The target is a 4a-hydroxytetrahydrobiopterin dehydratase from Sphingomonas, and the binder is a nanobody of 124 residues.

Target sequence: MDIPDGWAASADGKAIDKSFAFADFSEAFGFLTRVAMHAEKIDHHPEFTSVWNKVDFRLTSHDASGVTDRDAALARAIDKLAGQ

Starting nanobody: QVQLVESGGGLVQAGGSLRLSCAASRRTDSINIMAWFRQAPGKEREFVAKINWHKGTTTYGDSVKGRFTISRDKGKNTVYLQMDSLKPEDTAVYYCAASRIYLKTNDESLFDYWGQGTQVTVSS

Predicted structure:
Amino acid sequence: MDIPDGWAASADGKAIDKSFAFADFSEAFGFLTRVAMHAEKIDHHPEFTSVWNKVDFRLTSHDASGVTDRDAALARAIDKLAGQ
Amino acid sequence: QVQLVESGGGLVQAGGSLRLSCAASRRTDSINIMAWFRQAPGKEREFVAKINWHKGTTTYGDSVKGRFTISRDKGKNTVYLQMDSLKPEDTAVYYCAASRIYLKTNDESLFDYWGQGTQVTVSS
């Protein structure tokens, strides 16, 4: 499977990561909320860190101990929700 | 580390055109956003344009919209700024900048890498 554009494999190769920065906390949190609703709908959830205007994502499938097509699909959805 | 080198600056008469280039190192696969900023004498640095490196989506500052066009050539690791209908107010040092993260904002503090700048002077 191909890693979506702008996502990078983690150092151990078991996850894909991407970071986003917004104008302020409200925009970052609103974006994260939309990601959360989508993640719940597809039953596949990201690891994330949200600090002020920045959101960092890490996507992995812990039942597969690595990256799967579900992670790639979630990554593409996150990009779309960010307006990419 | 990404290194950015601008070129194409110079002196031009009002109404004229210039094309700036910014060559990036071979490590552009870690770059999400490329941008141009400018700083006129005695003024704060201002956002000019940015491009999503992967998708090509562009954003422009209000003062240049309709006159300037940002583009990129991924094969050459280069971003361009085509500047048309130049005005004396466009006189500034133009800086190329890059960010490793996706930016929905134009805050210069979020850009990781900067070029040395190239002078553009528009005579009236």

With each chain numbered sequentially, the site centres on the target strand from Lys18 to Ala21. Around it lie Phe22, the loop from Asp5 to Ala8, and the chain's end from Ala82 to Gln84. All structures and effects described here are computed rather than measured. Each design is made from, and compared with, the best so far, called the working design, which is initially the starting nanobody.

The first design, Asn32Asp/Ile101Tyr, replaces a CDR1 asparagine that grazes target Gly6 and Lys18 and a CDR3 isoleucine that rests against target Ser19. Predicted affinity stands far below that of the working design. No reliable binding arrangement emerges, and either the new charge or the bulky ring could be responsible.

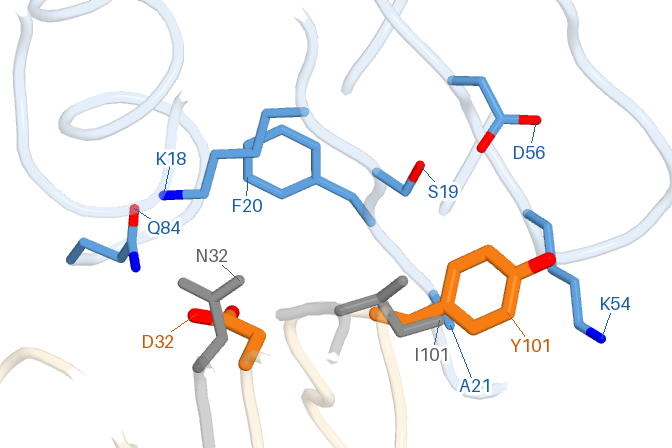
Asn32Asp/Ile101Tyr near target Lys18 to Ala21, with old side chains in gray, new ones in orange and target residues in blue. These views use one predicted model apiece and draw its polar contacts as dashes; some don't hold up in repeat predictions, and the text doesn't count them.

Tyr102Thr/Leu110Met alters two CDR3 residues. Tyr102 forms main-chain hydrogen bonds with target Ser19 and Ala21 and lies against Phe20, Ala82 and Gln84, while Leu110 only brushes target Ala21 and Asn53. Under these replacements, computed affinity goes down sharply. The complex becomes uncertain, plausibly through loss of the ring, although this design cannot separate the two changes.

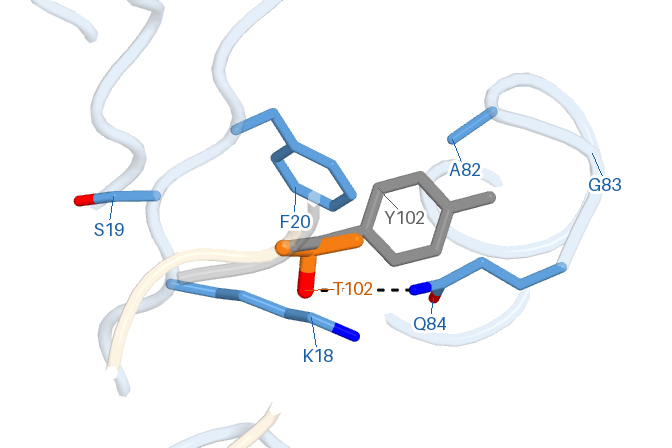
Tyr102Thr beside target Phe20, Ala82 and Gln84.

Asn32Ile/Asn52Asp changes two marginal contacts, that of Asn32 with target Gly6 and Lys18 and that of CDR2 Asn52 with target Gln84. Carrying both, the binder is essentially unchanged in predicted binding, and neither is kept. Ile32 now leans on Gly6 and Asp52 hydrogen-bonds to Gln84, with no apparent net benefit.

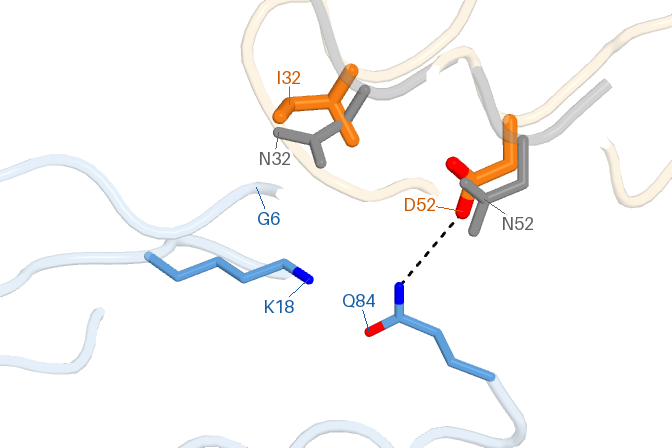
Asn32Ile/Asn52Asp with target Gly6, Lys18 and Gln84.

Thr105Met lengthens a CDR3 side chain that sits against target Phe22. Modelled affinity stands far below that of the working design. The binder cannot be placed with confidence, which suggests that a long, flexible chain fits poorly beside this ring.

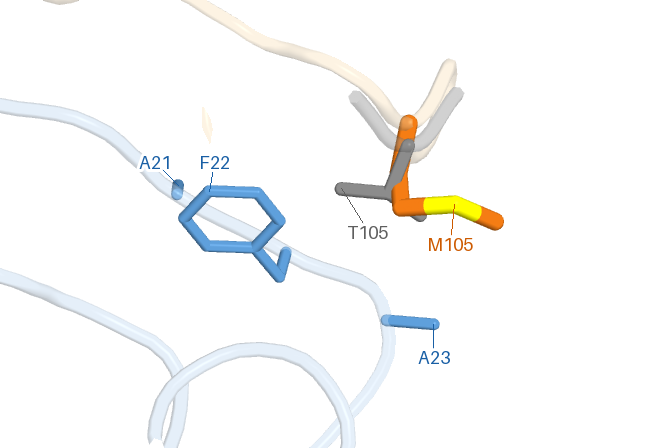
Thr105Met next to target Ala21, Phe22 and Ala23.

Thr105Leu puts a branched hydrocarbon at the same contact with target Phe22. Expected affinity goes down steeply, again without a dependable structure. Leucine and methionine are both larger than threonine and lack its hydroxyl, so either compactness or polarity may matter.

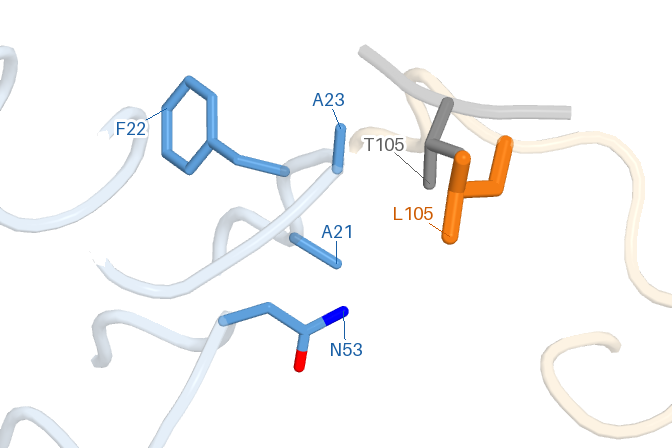
Thr105Leu near target Phe22 and Asn53.

Tyr102Arg exchanges the ring lying on target Phe20, Ala82 and Gln84 for a positively charged chain. The binder is predicted to be severely impaired in binding. Its placement is unresolved, probably because a charge is ill suited to the nonpolar surface of Phe20 and Ala82.

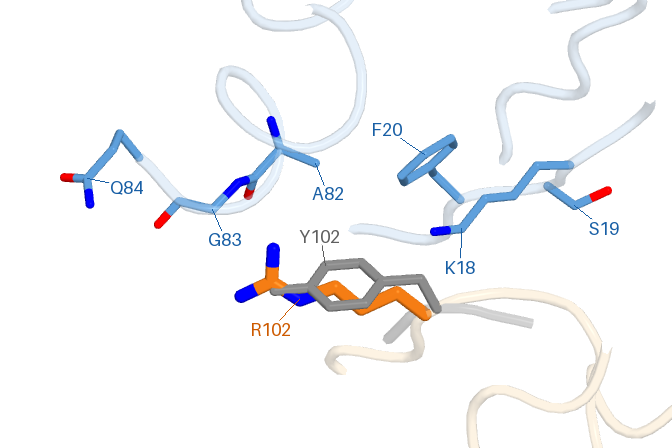
Tyr102Arg with target Lys18, Phe20 and Ala82.

Asn52Ser shortens the CDR2 residue that just reaches target Gln84. Computed affinity stands about level with that of the working design, which is retained. Ser52 makes no consistent contact, so the original one probably contributes little.

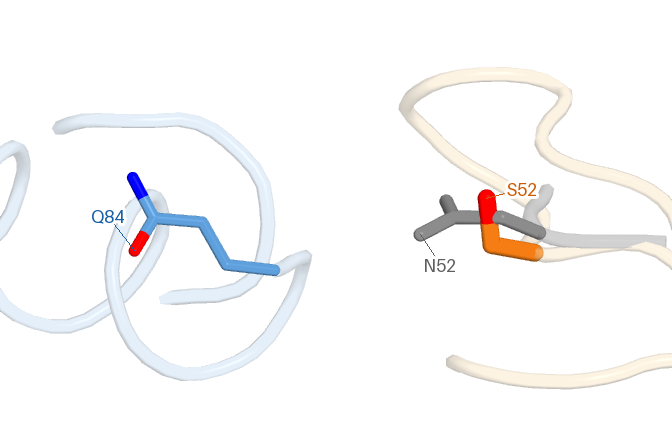
Asn52Ser and target Gln84.

Ile101Leu moves the branch point of the side chain resting on target Ser19. Under this replacement, predicted affinity goes down. The geometry of the complex is uncertain, but since the two residues are isomers, shape is the likely cause, with branching next to the backbone preferred.

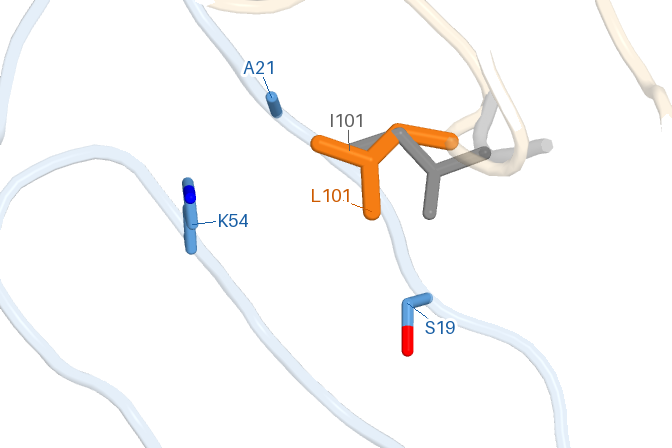
Ile101Leu beside target Ser19, Ala21 and Lys54.

Lys104Leu removes the charge from a CDR3 residue that pairs its backbone with that of target Ala21 and touches Phe22. Carrying it, the binder is about unchanged in modelled binding, and lysine stays. Leu104 preserves both interactions, which apparently do not need the terminal amine.

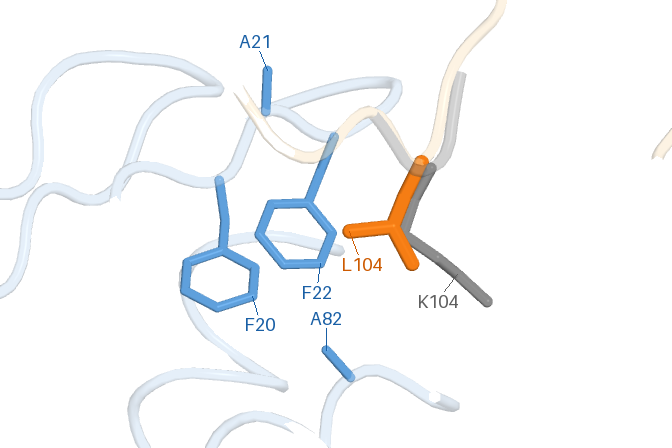
Lys104Leu alongside target Ala21 and Phe22.

Tyr102Lys places a flexible amine where the ring meets target Phe20, Ala82 and Gln84. Expected affinity stands far below that of the working design. No convincing complex results and, as with arginine, trading a broad ring for a charge is the probable cause.

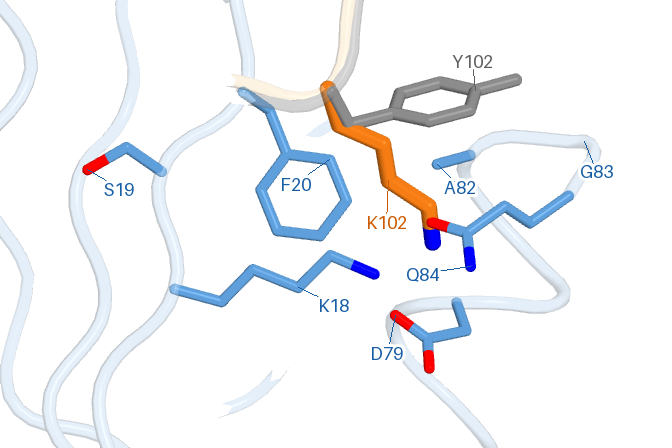
Tyr102Lys, overlaid on the earlier design's pose, near target Phe20, Asp79 and Ala82.

His54Asn replaces the CDR2 imidazole that lies against target Asp5 and Gly6. Computed affinity goes down. The new contacts cannot be assigned reliably, but a small amide may cover this loop less well than a ring does.

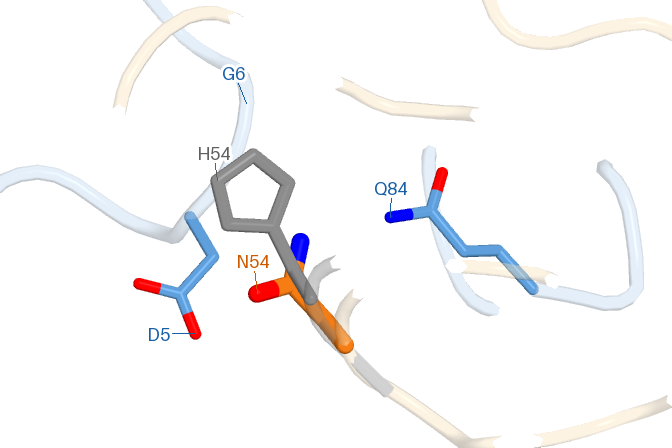
His54Asn by target Asp5 and Gly6.

Asn32Tyr/Thr105Arg enlarges both the residue skirting target Gly6 and Lys18 and the one against target Phe22. The binder is greatly impaired in predicted binding and has no well-defined placement. This agrees with the other large replacements of Thr105, though Tyr32 may also contribute.

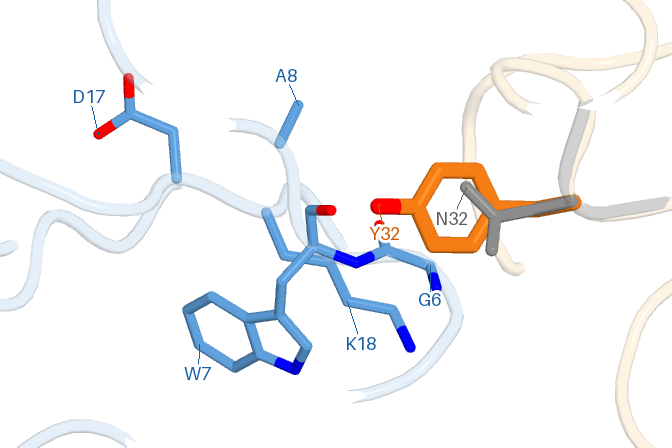
Asn32Tyr, superposed on the earlier design's pose, near target Gly6, Trp7 and Lys18.

Tyr102Lys/Lys104Asp changes the residues that pair with the target strand and touch its Phe20 and Phe22, respectively. Modelled affinity stands far below that of the working design, and the interface is unresolved. Tyr102Lys alone has a similar effect, so little can be inferred about the aspartate.

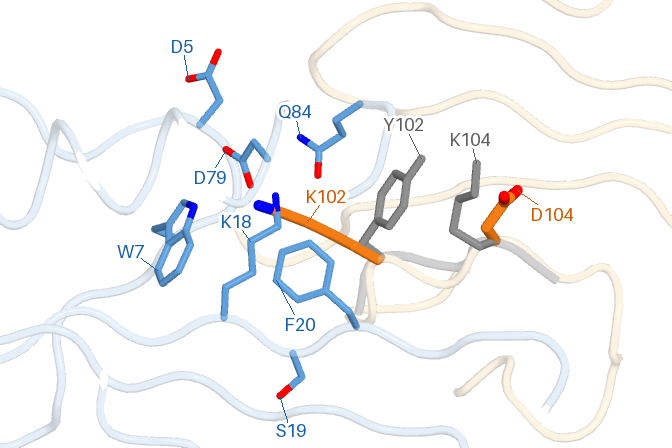
Tyr102Lys/Lys104Asp, laid over the earlier design's pose, with target Lys18, Ser19 and Phe20.

Leu110Ser puts a small polar residue where leucine lightly contacts target Ala21 and Asn53. Predicted affinity goes down, and no trustworthy arrangement is found. Such faint contacts hardly explain the loss; the leucine may instead support the conformation of CDR3.

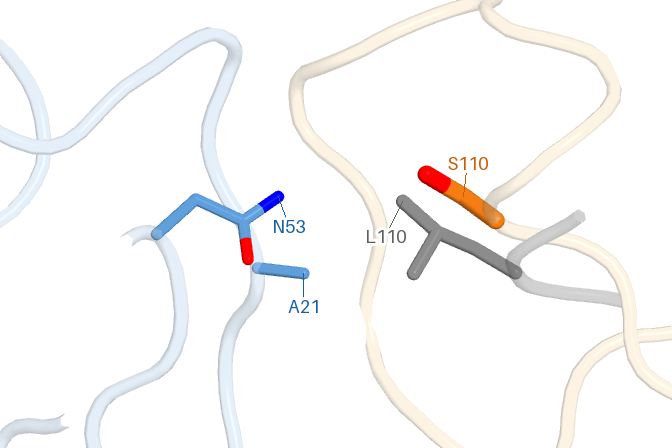
Leu110Ser near target Ala21 and Asn53.

Ile101Thr makes the residue on target Ser19 smaller and more polar. Carrying it, the binder is greatly improved in predicted binding, and this becomes the working design. Thr101 touches target Phe20 and Ala21 as well as Ser19. Elsewhere, binder Asn32 settles against target Gly6, and both Asn32 and His54 gain hydrogen bonds to that glycine's backbone. Unlike leucine, threonine keeps the branch next to the main chain, and its smaller size plausibly lets the neighbouring loops seat more closely.

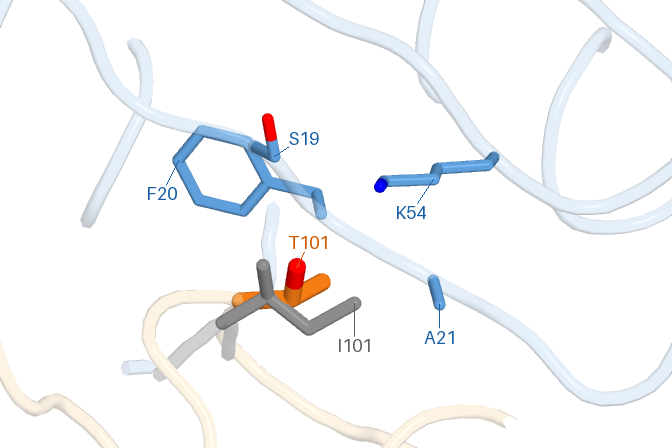
Ile101Thr with target Ser19, Phe20 and Ala21.

With Thr101 in place, Tyr102Phe/Leu103Tyr removes the hydroxyl from the ring on target Phe20, Ala82 and Gln84, and enlarges a CDR3 neighbour that scarcely reaches target Ala21. Computed affinity stands far below that of the working design. The complex is poorly defined; crowding by Tyr103 is one possibility, but that replacement is not tested alone.

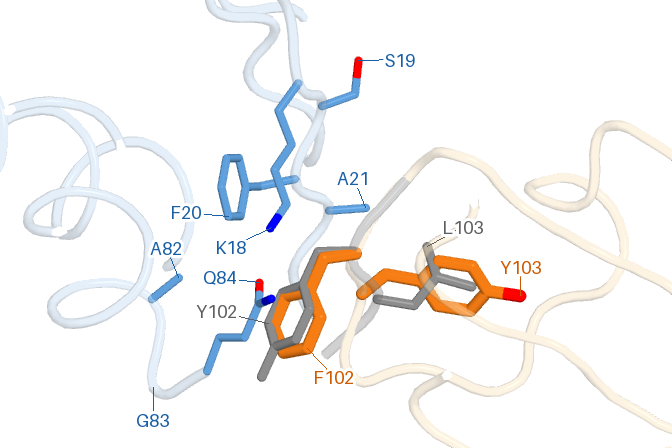
Tyr102Phe/Leu103Tyr beside target Phe20, Ala21 and Ala82.

Tyr102Leu offers an aliphatic side chain to the same target patch of Phe20, Ala82 and Gln84. Expected affinity goes down. Leu102 keeps the backbone pairing and touches target Lys18, Phe20 and Gln84 but no longer Ala82, whose backbone gains a hydrogen bond from binder Lys104. Hydrophobicity alone seems not to substitute for the reach of a flat ring.

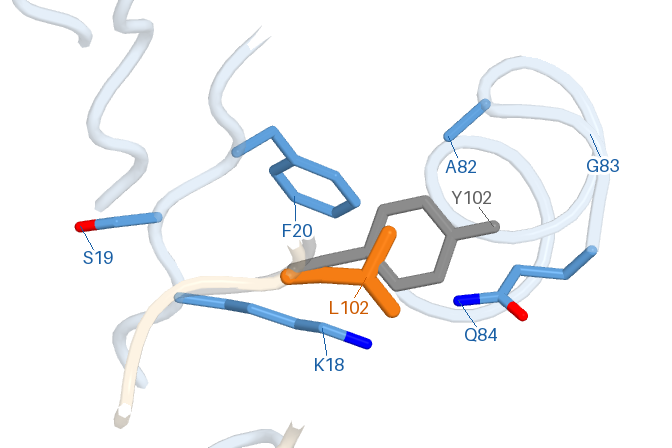
Tyr102Leu among target Lys18, Phe20, Ala82 and Gln84.

Tyr102Thr, now as a single replacement, sets a still shorter side chain at that patch. The binder is heavily impaired in modelled binding. Thr102 retains the backbone pairing and target Phe20 but loses Ala82 and Gln84. Binder Lys104 again bonds to Ala82, while target Gly6 loses its packing with Asn32 and its hydrogen bond with His54. The ring therefore appears to steady the interface beyond its own contacts.

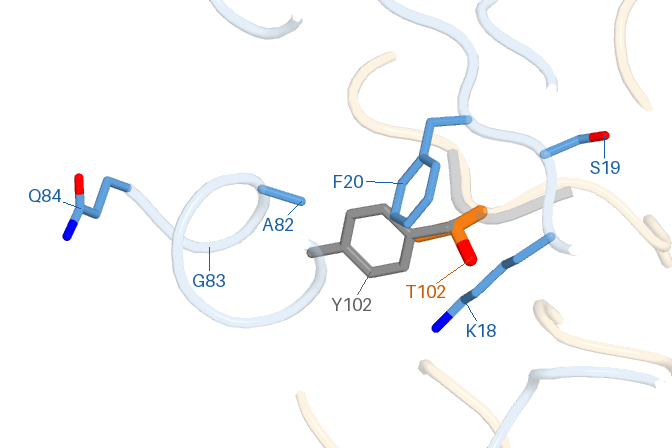
Tyr102Thr near target Ser19, Phe20 and Gln84.

His54Tyr/Tyr102Phe enlarges the ring that contacts target Asp5 and hydrogen-bonds to Gly6, and takes the hydroxyl from the ring on target Phe20, Ala82 and Gln84. Predicted affinity stands above that of the working design, and both replacements are kept. Tyr54 lies on Asp5 and Gly6 without the hydrogen bond, and Phe102 preserves all the contacts of its predecessor. A broader ring over the loop or a less polar one at Phe20 could explain the gain, and neither can be credited alone.

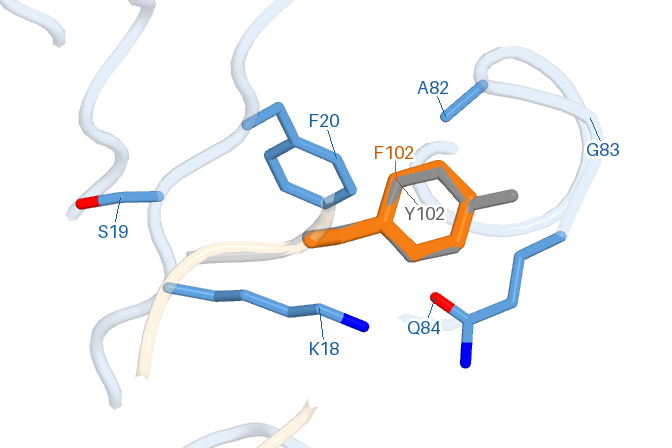
Tyr102Phe with target Phe20, Ala82 and Gln84.

The best design overall is thus His54Tyr/Ile101Thr/Tyr102Phe, which has a confidently modelled interface and is predicted to bind far better than the starting nanobody.

Final sequence: QVQLVESGGGLVQAGGSLRLSCAASRRTDSINIMAWFRQAPGKEREFVAKINWYKGTTTYGDSVKGRFTISRDKGKNTVYLQMDSLKPEDTAVYYCAASRTFLKTNDESLFDYWGQGTQVTVSS

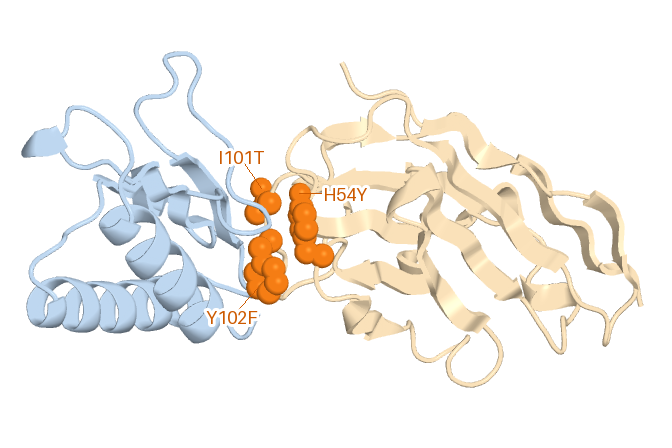
The whole final complex, with the target in pale blue, the binder in pale orange and the side chains of His54Tyr/Ile101Thr/Tyr102Phe as orange spheres.

The predictions favour a binder whose CDR3 pairs its backbone with target Ser19 and Ala21 through positions 102 and 104. Position 101 does best with a small residue branched at the beta carbon, threonine giving the clearest gain. Position 102 calls for an aromatic ring spanning target Phe20, Ala82 and Gln84, and position 105 for a compact threonine against target Phe22. On the flank, the favoured design covers target Asp5 and Gly6 with a ring at position 54 and hydrogen-bonds to Gly6 through Asn32, while Leu110 rests on target Ala21. There is some latitude at binder positions 52 and 104, which accept serine and leucine, respectively. The predictions disfavour charged or nonaromatic residues at 102, larger side chains at 105, leucine at 101, and small polar replacements at 54 and 110.